Designing a nanobody against a DUF1330 domain-containing protein

The target was a DUF1330 domain-containing protein from Alphaproteobacteria.

Target sequence: MAAYIIVDLDIKDAGTFERYRQEVPALIRKHGGEYLVRGGAVRVYEGAWQPKRVVLFRFPSMRAIDDFMNDPAYAELKALRHAIADTDLVAVEGV

Starting nanobody, numbered sequentially along the chain: QVQLQESGGGLVQPGGSLRLSCAASGTSISALVLGWYRQAPGKERELVASILSSGKTFYAESVEGRFTISRDNVKNTLYLQMNSLKPEDTAMYYCRDLITKSWGQGTQVTVSS

Computed backbone of the complex, before any changes:
């Protein structure tokens, strides 16, 4: 079953983030992932959640997401992202 | 556990240069993901430069073109070369291991005219 990563980012350093986001696509592709949403416009219809920047990835499986999240090459980029953005990130299985 | 010690801060005129050093102990610097932060009075710490284990570097827009992060694996030391310094660069500067979140003690840089 396809699986998805949903990210909400509150970016504190836009310049460093721009450089960071250029490095991520290769790691996403390595694990069979693809962007479905990359910071598109957000409209809140209900609830208290006020997203800042939403990113949505599709992966072939939850295992593929686990492999991406545990990839040593991603660990360093993840640390950089944490230094320049507040992040909420979840993985969810699709239908 | 990595231990980090900054040095090289001081008082400098606008347009001047300084080189900060961060000596690492407890592990090899070549395997670390490192950054320089600064904290001006009344502000939060902000990342100004970082270097990945691969050697790839990243800079805040406010310092790009003026600051250079580098490391010397033989001396196990991280550097920040700061050129064309401005009064707004006045801050306490810290080095940090971005993976373990370990901080150094800080070194003061003051740019005054």
């Amino acid at each position: 079953m396809a699986a998805y990563i949903i990210v909400d980012l509150d970016i504190k350093d836009a310049g460093t983030f721009e450089r960071y986001r250029q490095e991520v696509p290769a790691l996403i592709r390595k694990h069979g992932g693809e962007y479905l949403v990359r910071g598109g416009a957000v409209r809140v219809y209900e609830g208290a959640w006020q997203p800042k920047r939403v990113v949505l990835f599709r992966f072939p499986s939850m295992r593929a997401i686990d492999d991406f999240m545990n990839d040593p090459a991603y660990a360093e980029l993840k640390a950089l992202r944490h230094a320049i953005a507040d992040t909420d990130l979840v993985a969810v299985e699709g239908v | 556990q990595v231990q980090l010690q900054e040095s090289g801060g001081g008082l400098v005129q606008p347009g001047g240069s300084l080189r900060l050093s961060c000596a690492a102990s407890g592990t090899s610097i070549s395997a670390l993901v490192l950054g320089w932060y600064r904290q001006a009075p009344g502000k939060e710490r902000e990342l100004v430069a970082s270097i990945l284990s691969s050697g790839k570097t990243f800079y805040a827009e406010s310092v790009e073109g003026r600051f250079t992060i580098s490391r010397d694996n033989v001396k196990n030391t991280l550097y920040l070369q700061m050129n064309s310094l401005k009064p707004e660069d006045t801050a306490m500067y810290y080095c940090r291991d971005l993976i373990t979140k370990s901080w150094g003690q800080g070194t003061q840089v003051t740019v005054s005219s």

All structures and effects on binding described here were computed, and none was measured.

The first design introduced Y59W in the nanobody's CDR2, and predicted affinity rose. Tyr59 had made a backbone hydrogen bond to the target's Thr16. Tryptophan kept that bond and also packed against the target's Arg19, probably because its broader ring could reach the long arginine side chain. This design became the current lead.

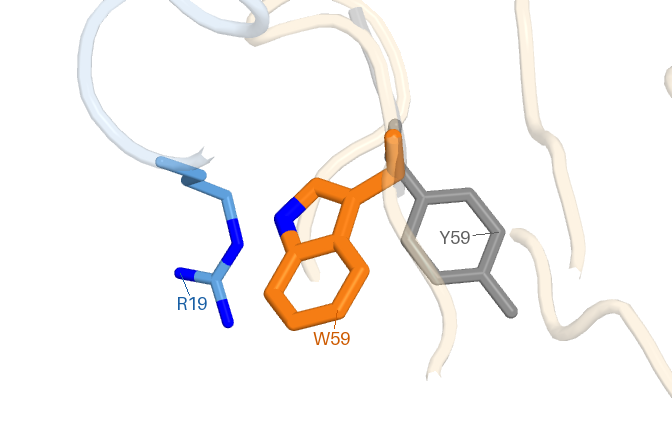
Y59W is shown near Arg19, with the old side chain in gray, the new one in orange and target residues in blue. In every panel, a dashed line is a polar contact in that particular model; the description keeps to bonds found in a majority of the models.

With V33I in CDR1, the modelled interface deteriorated sharply. Val33 had rested against the target's Glu76, but the isoleucine variant had no reliable docked arrangement. Isoleucine is only one carbon larger, which suggested that there was little spare room here.

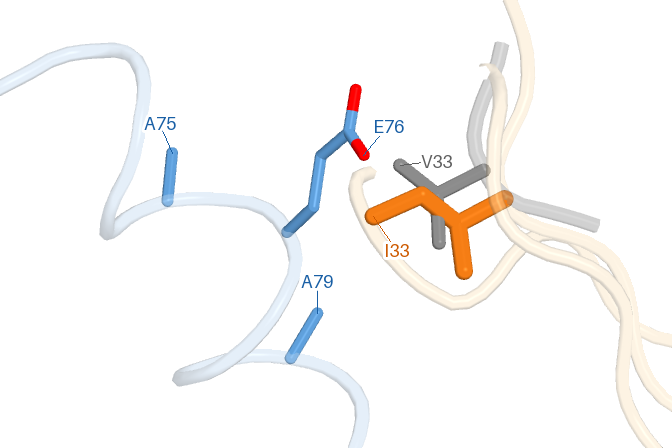
V33I is shown with the target's Ala75, Glu76 and Ala79.

The next design combined S50I, S53N and F58Y in CDR2, and predicted affinity fell steeply. In the current lead, Ser50 grazed the target's Leu80, Ser53 hydrogen-bonded to Glu76, and Phe58 packed against Thr16, Arg19, Glu23 and Leu80. The variant could not be placed with confidence, and no single substitution could be blamed.

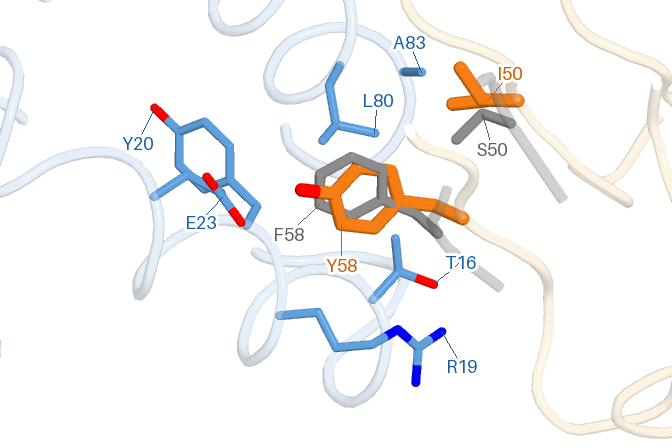
F58Y and S50I are shown with the target's Thr16, Arg19, Tyr20, Glu23, Leu80 and Ala83.

L52Y, also in CDR2, brought a large fall in predicted affinity. Leu52 had lightly touched the target's Glu76 and Leu77, whereas no dependable complex emerged with tyrosine. A rigid ring with a polar tip may have fitted poorly where the leucine had lain.

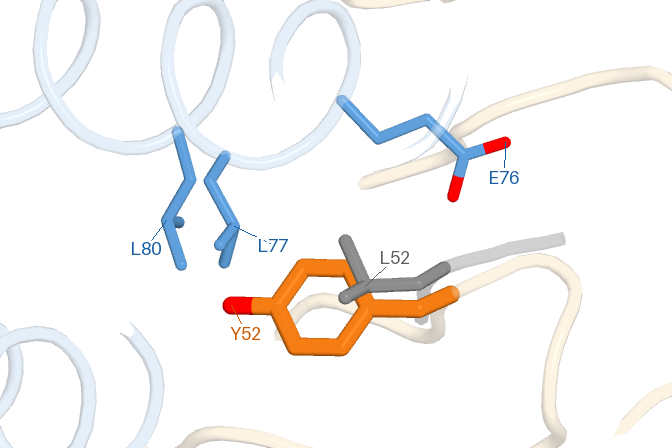
The L52Y variant is laid onto the earlier design's pose, beside the target's Glu76, Leu77 and Leu80.

When the nanobody received V33Y, the modelled interface deteriorated greatly. Valine's contact with the target's Glu76 gave way to an uncertain binding mode. As with isoleucine, excess bulk was the likely cause.

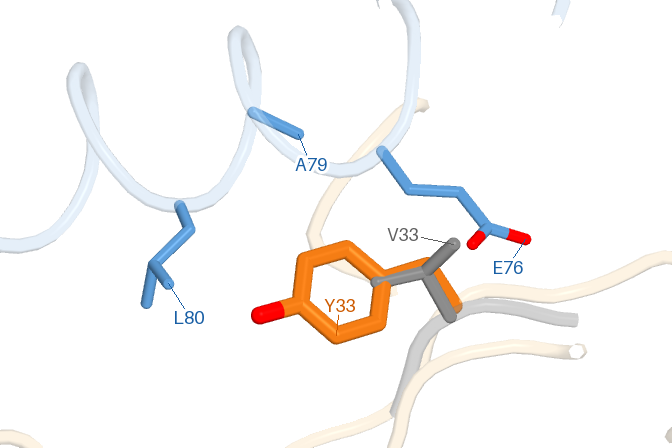
V33Y is shown with the target's Glu76, Ala79 and Leu80.

S28A and L32R in CDR1 were made together with K56L in CDR2, and predicted affinity rose. Positions 28 and 32 had no persistent contact with the target before or after. Lys56 had packed against the target's Glu23 and formed a salt bridge with it, and leucine kept only the packing. The nanobody's Thr57 also recovered a backbone hydrogen bond to Arg19 seen in the starting design.

The salt bridge was evidently dispensable, perhaps because exposed charges are well satisfied by water. The gain could not be assigned to one substitution, and all three passed into the current lead.

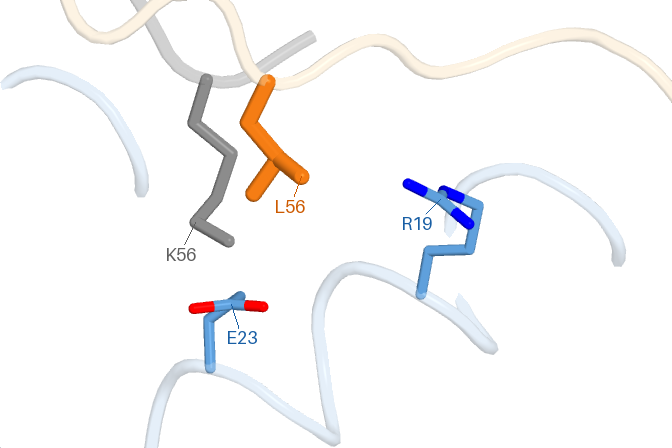
K56L is shown with the target's Arg19 and Glu23.

I99K in CDR3 left predicted affinity essentially unchanged. Ile99 had brushed the target's Ala75, Glu76 and Ala79, while lysine brushed only the two alanines and formed no salt bridge with the glutamate. Such loose contact may explain the tolerance. The current lead kept isoleucine.

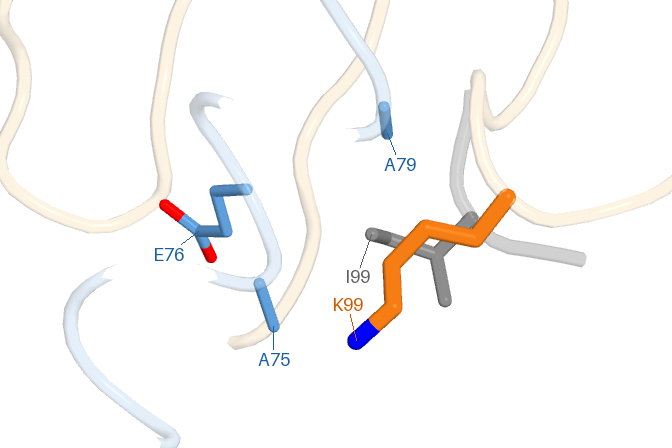
I99K is shown with the target's Ala75, Glu76 and Ala79.

The modelled interface deteriorated badly with L52T. The shorter, more polar threonine still skimmed the target's Glu76 but no longer reached Leu77. Elsewhere, the nanobody's Phe58 gained contact with Glu23 but left Thr16, framework residue Leu47 lost its packing on Ile84, and Trp59 lost a backbone-to-backbone hydrogen bond with Thr16. Given that tyrosine had also fared poorly, leucine's size and nonpolar character seemed to help seat the whole loop.

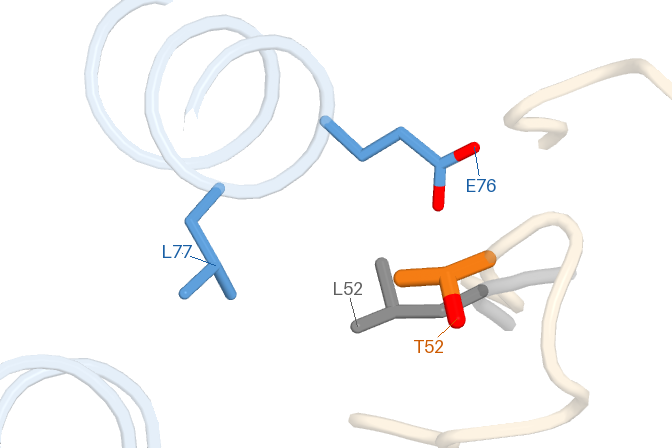
L52T is shown with the target's Glu76 and Leu77.

Tested alone, F58Y caused predicted affinity to fall a long way. Tyrosine packed against the same target residues as phenylalanine, namely Thr16, Arg19 and Leu80. However, the nanobody's Leu56 lost its packing on Glu23, and Trp59 lost its backbone-to-backbone bond with Thr16. Burying a hydroxyl is costly without a good hydrogen-bond partner, and accommodating this one may have displaced the neighboring residues.

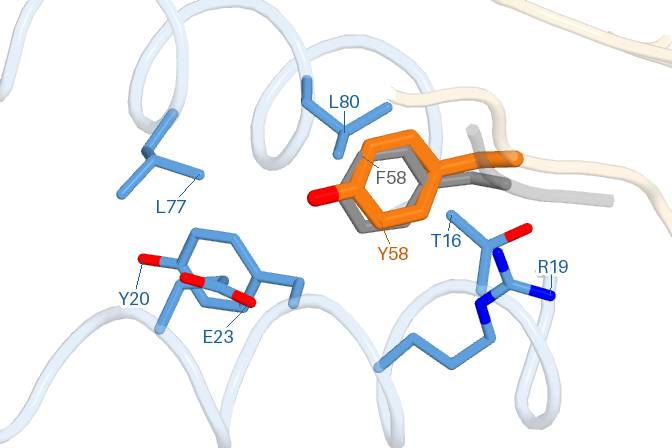
F58Y is shown with the target's Thr16, Arg19, Tyr20, Glu23, Leu77 and Leu80.

For V33R, predicted affinity fell drastically. Although valine had sat against the target's negatively charged Glu76, the positively charged arginine gave no trustworthy placement. Size apparently mattered more than the chance of pairing charges.

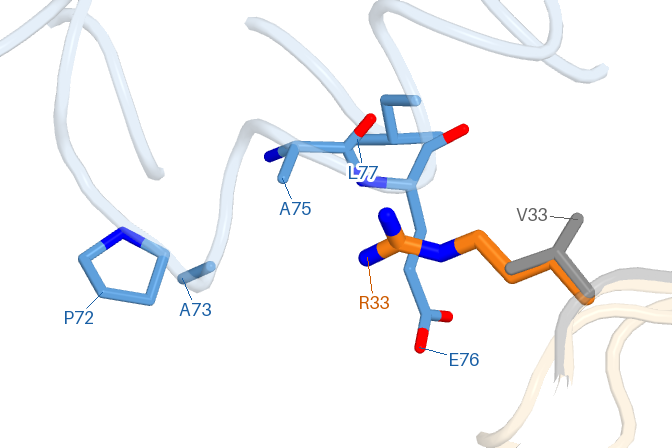
The V33R variant is laid onto the earlier design's pose, beside the target's Pro72, Ala73, Ala75, Glu76 and Leu77.

Another design joined L52F, S54Y and F58M in CDR2, and the modelled interface deteriorated severely. Phe52 packed against the target's Glu76, Leu77 and Leu80, more extensively than leucine had, while Tyr54, like the serine before it, only grazed Glu76. Met58 kept the contacts with Arg19 and Leu80 but exchanged Thr16 for Tyr20.

Two hydrogen bonds disappeared: the backbone bond from the nanobody's Thr57 to Arg19, and the backbone-to-backbone bond from Trp59 to Thr16. The extra packing may have come at the expense of the loop's alignment, although the substitutions' separate effects were unresolved.

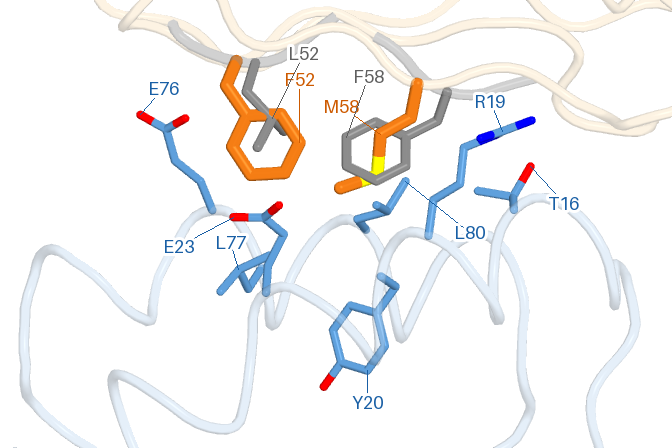
F58M and L52F are shown with the target's Thr16, Arg19, Tyr20, Glu23, Glu76, Leu77 and Leu80.

Predicted affinity fell sharply with S53R. Ser53 had held the target's Glu76 through both a backbone and a side-chain hydrogen bond. Arginine kept the first and replaced the second with a salt bridge, and the nanobody's Leu52 gained packing on Glu76. These contacts did not explain the loss, though a long, flexible side chain may have been a poor replacement for serine's short-range bond.

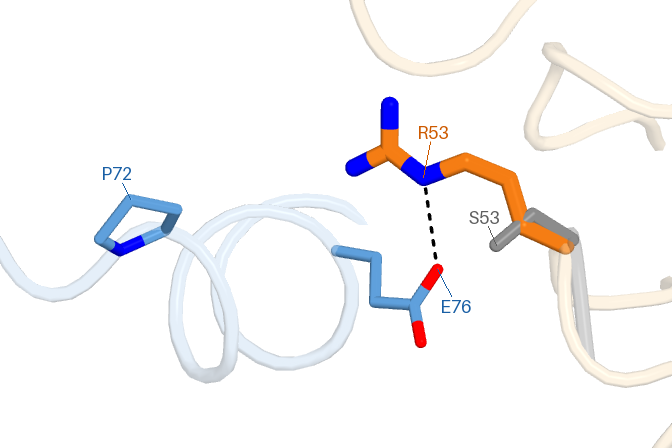
S53R is shown with the target's Pro72 and Glu76.

With L56V, predicted affinity fell. Leucine had packed against the target's Glu23, which the shorter valine hardly reached. A nonpolar side chain here probably needed enough length to lie along the glutamate's carbon atoms.

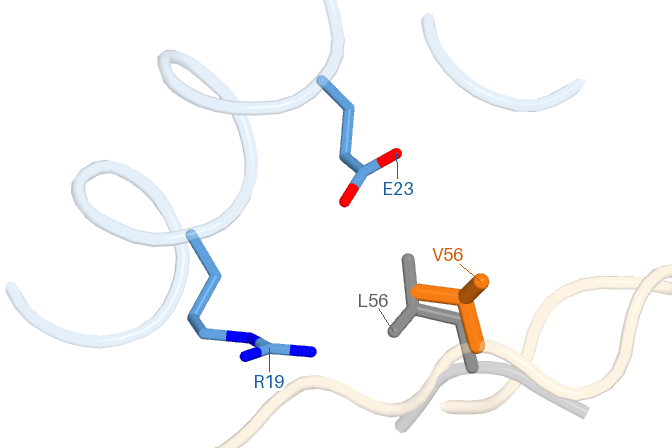
L56V is shown with the target's Arg19 and Glu23.

W59Y restored the nanobody's original tyrosine, and the modelled interface deteriorated. The backbone-to-backbone bond with the target's Thr16 survived, but a second hydrogen bond to Thr16 and the packing on Arg19 were lost. This agreed with the first design in favoring the larger ring.

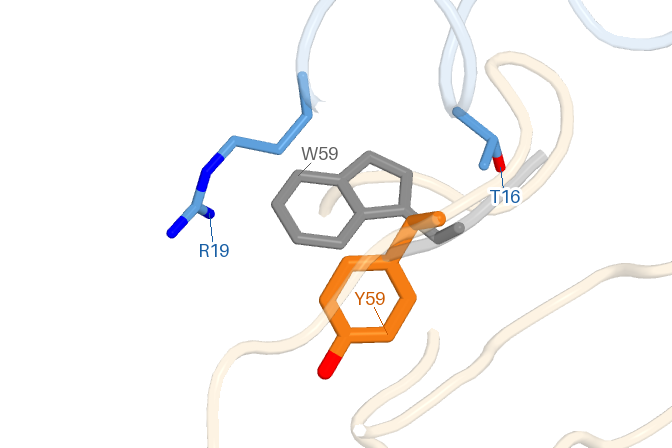
W59Y is shown with the target's Thr16 and Arg19.

Combining A28T, V33A and W59Y left predicted affinity about level. Position 28 still had no lasting contact with the target, and Ala33 packed against Glu76 as valine had. Tyr59 kept both bonds to Thr16 but lacked the packing on Arg19. Meanwhile, the nanobody's Leu52 gained packing on Glu76 and Leu77, and Ile99 on Glu76. Since W59Y alone had been harmful, one or both of the other substitutions probably offset it. The current lead was retained.

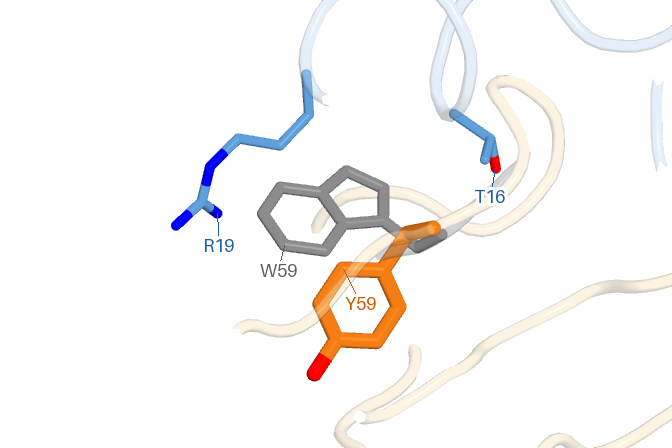
W59Y from the combined design is shown with the target's Thr16 and Arg19.

S53A made the modelled interface deteriorate greatly. Alanine preserved the backbone bond to the target's Glu76 but had no hydroxyl for the side-chain bond. The nanobody's Leu52 gained packing on Glu76, yet Leu47 lost Ile84 and Trp59 lost its backbone-to-backbone bond with Thr16. Taken with the arginine result, this suggested that a small hydrogen-bond donor at position 53 helped anchor the nanobody.

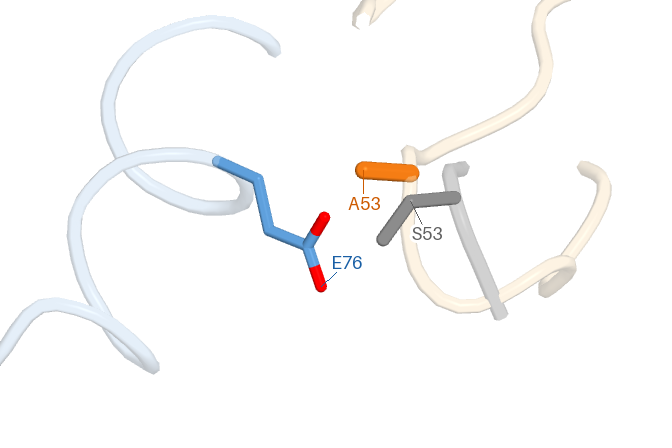
S53A is shown with the target's Glu76.

V33A was then made by itself, and predicted affinity rose. Alanine maintained valine's contact with the target's Glu76, while the nanobody's Leu52 packed more closely on Glu76 and Leu77, and Ile99 on Glu76. Removing two methyl groups plausibly let these neighbors settle against the target's helix, consistent with the poor results for every larger residue tried at position 33. The substitution was kept.

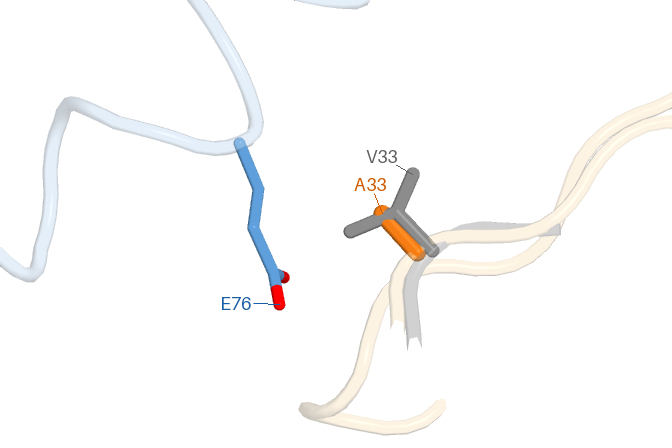
V33A is shown with the target's Glu76.

This last design was the best overall, carrying S28A, L32R, V33A, K56L and Y59W. Its predicted affinity was far above that of the starting nanobody, though its modelled interface was only moderately confident.

Final sequence: QVQLQESGGGLVQPGGSLRLSCAASGTAISARALGWYRQAPGKERELVASILSSGLTFWAESVEGRFTISRDNVKNTLYLQMNSLKPEDTAMYYCRDLITKSWGQGTQVTVSS

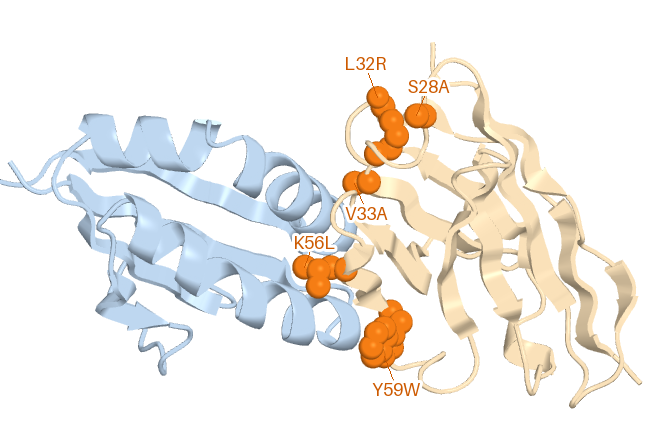
The whole final complex is shown with the target in pale blue, the nanobody in pale orange and side chains that differ from the start as orange spheres.

For this target, the predictions favored a binder whose CDR2 fitted closely against two helical stretches. On the stretch bearing the target's Thr16, Arg19 and Glu23, they favored tryptophan at nanobody position 59, phenylalanine at 58, which also reached Leu80, and leucine over valine at 56, with the backbone bonds of Thr57 and Trp59 intact. On the stretch running from the target's Ala75 to Ile84, they favored a small alanine at 33, leucine at 52 and a serine hydroxyl at 53, all meeting Glu76. The nanobody's Leu47 and Ile99 added packing, and position 99 also tolerated lysine.

The predictions disfavored anything larger than valine at 33, tyrosine or threonine at 52, loss of the hydroxyl at 53 and an added hydroxyl at 58. Placing positive charges near the target's Glu76 brought no predicted gain, and a snug fit that preserved the existing hydrogen bonds appeared to count for more.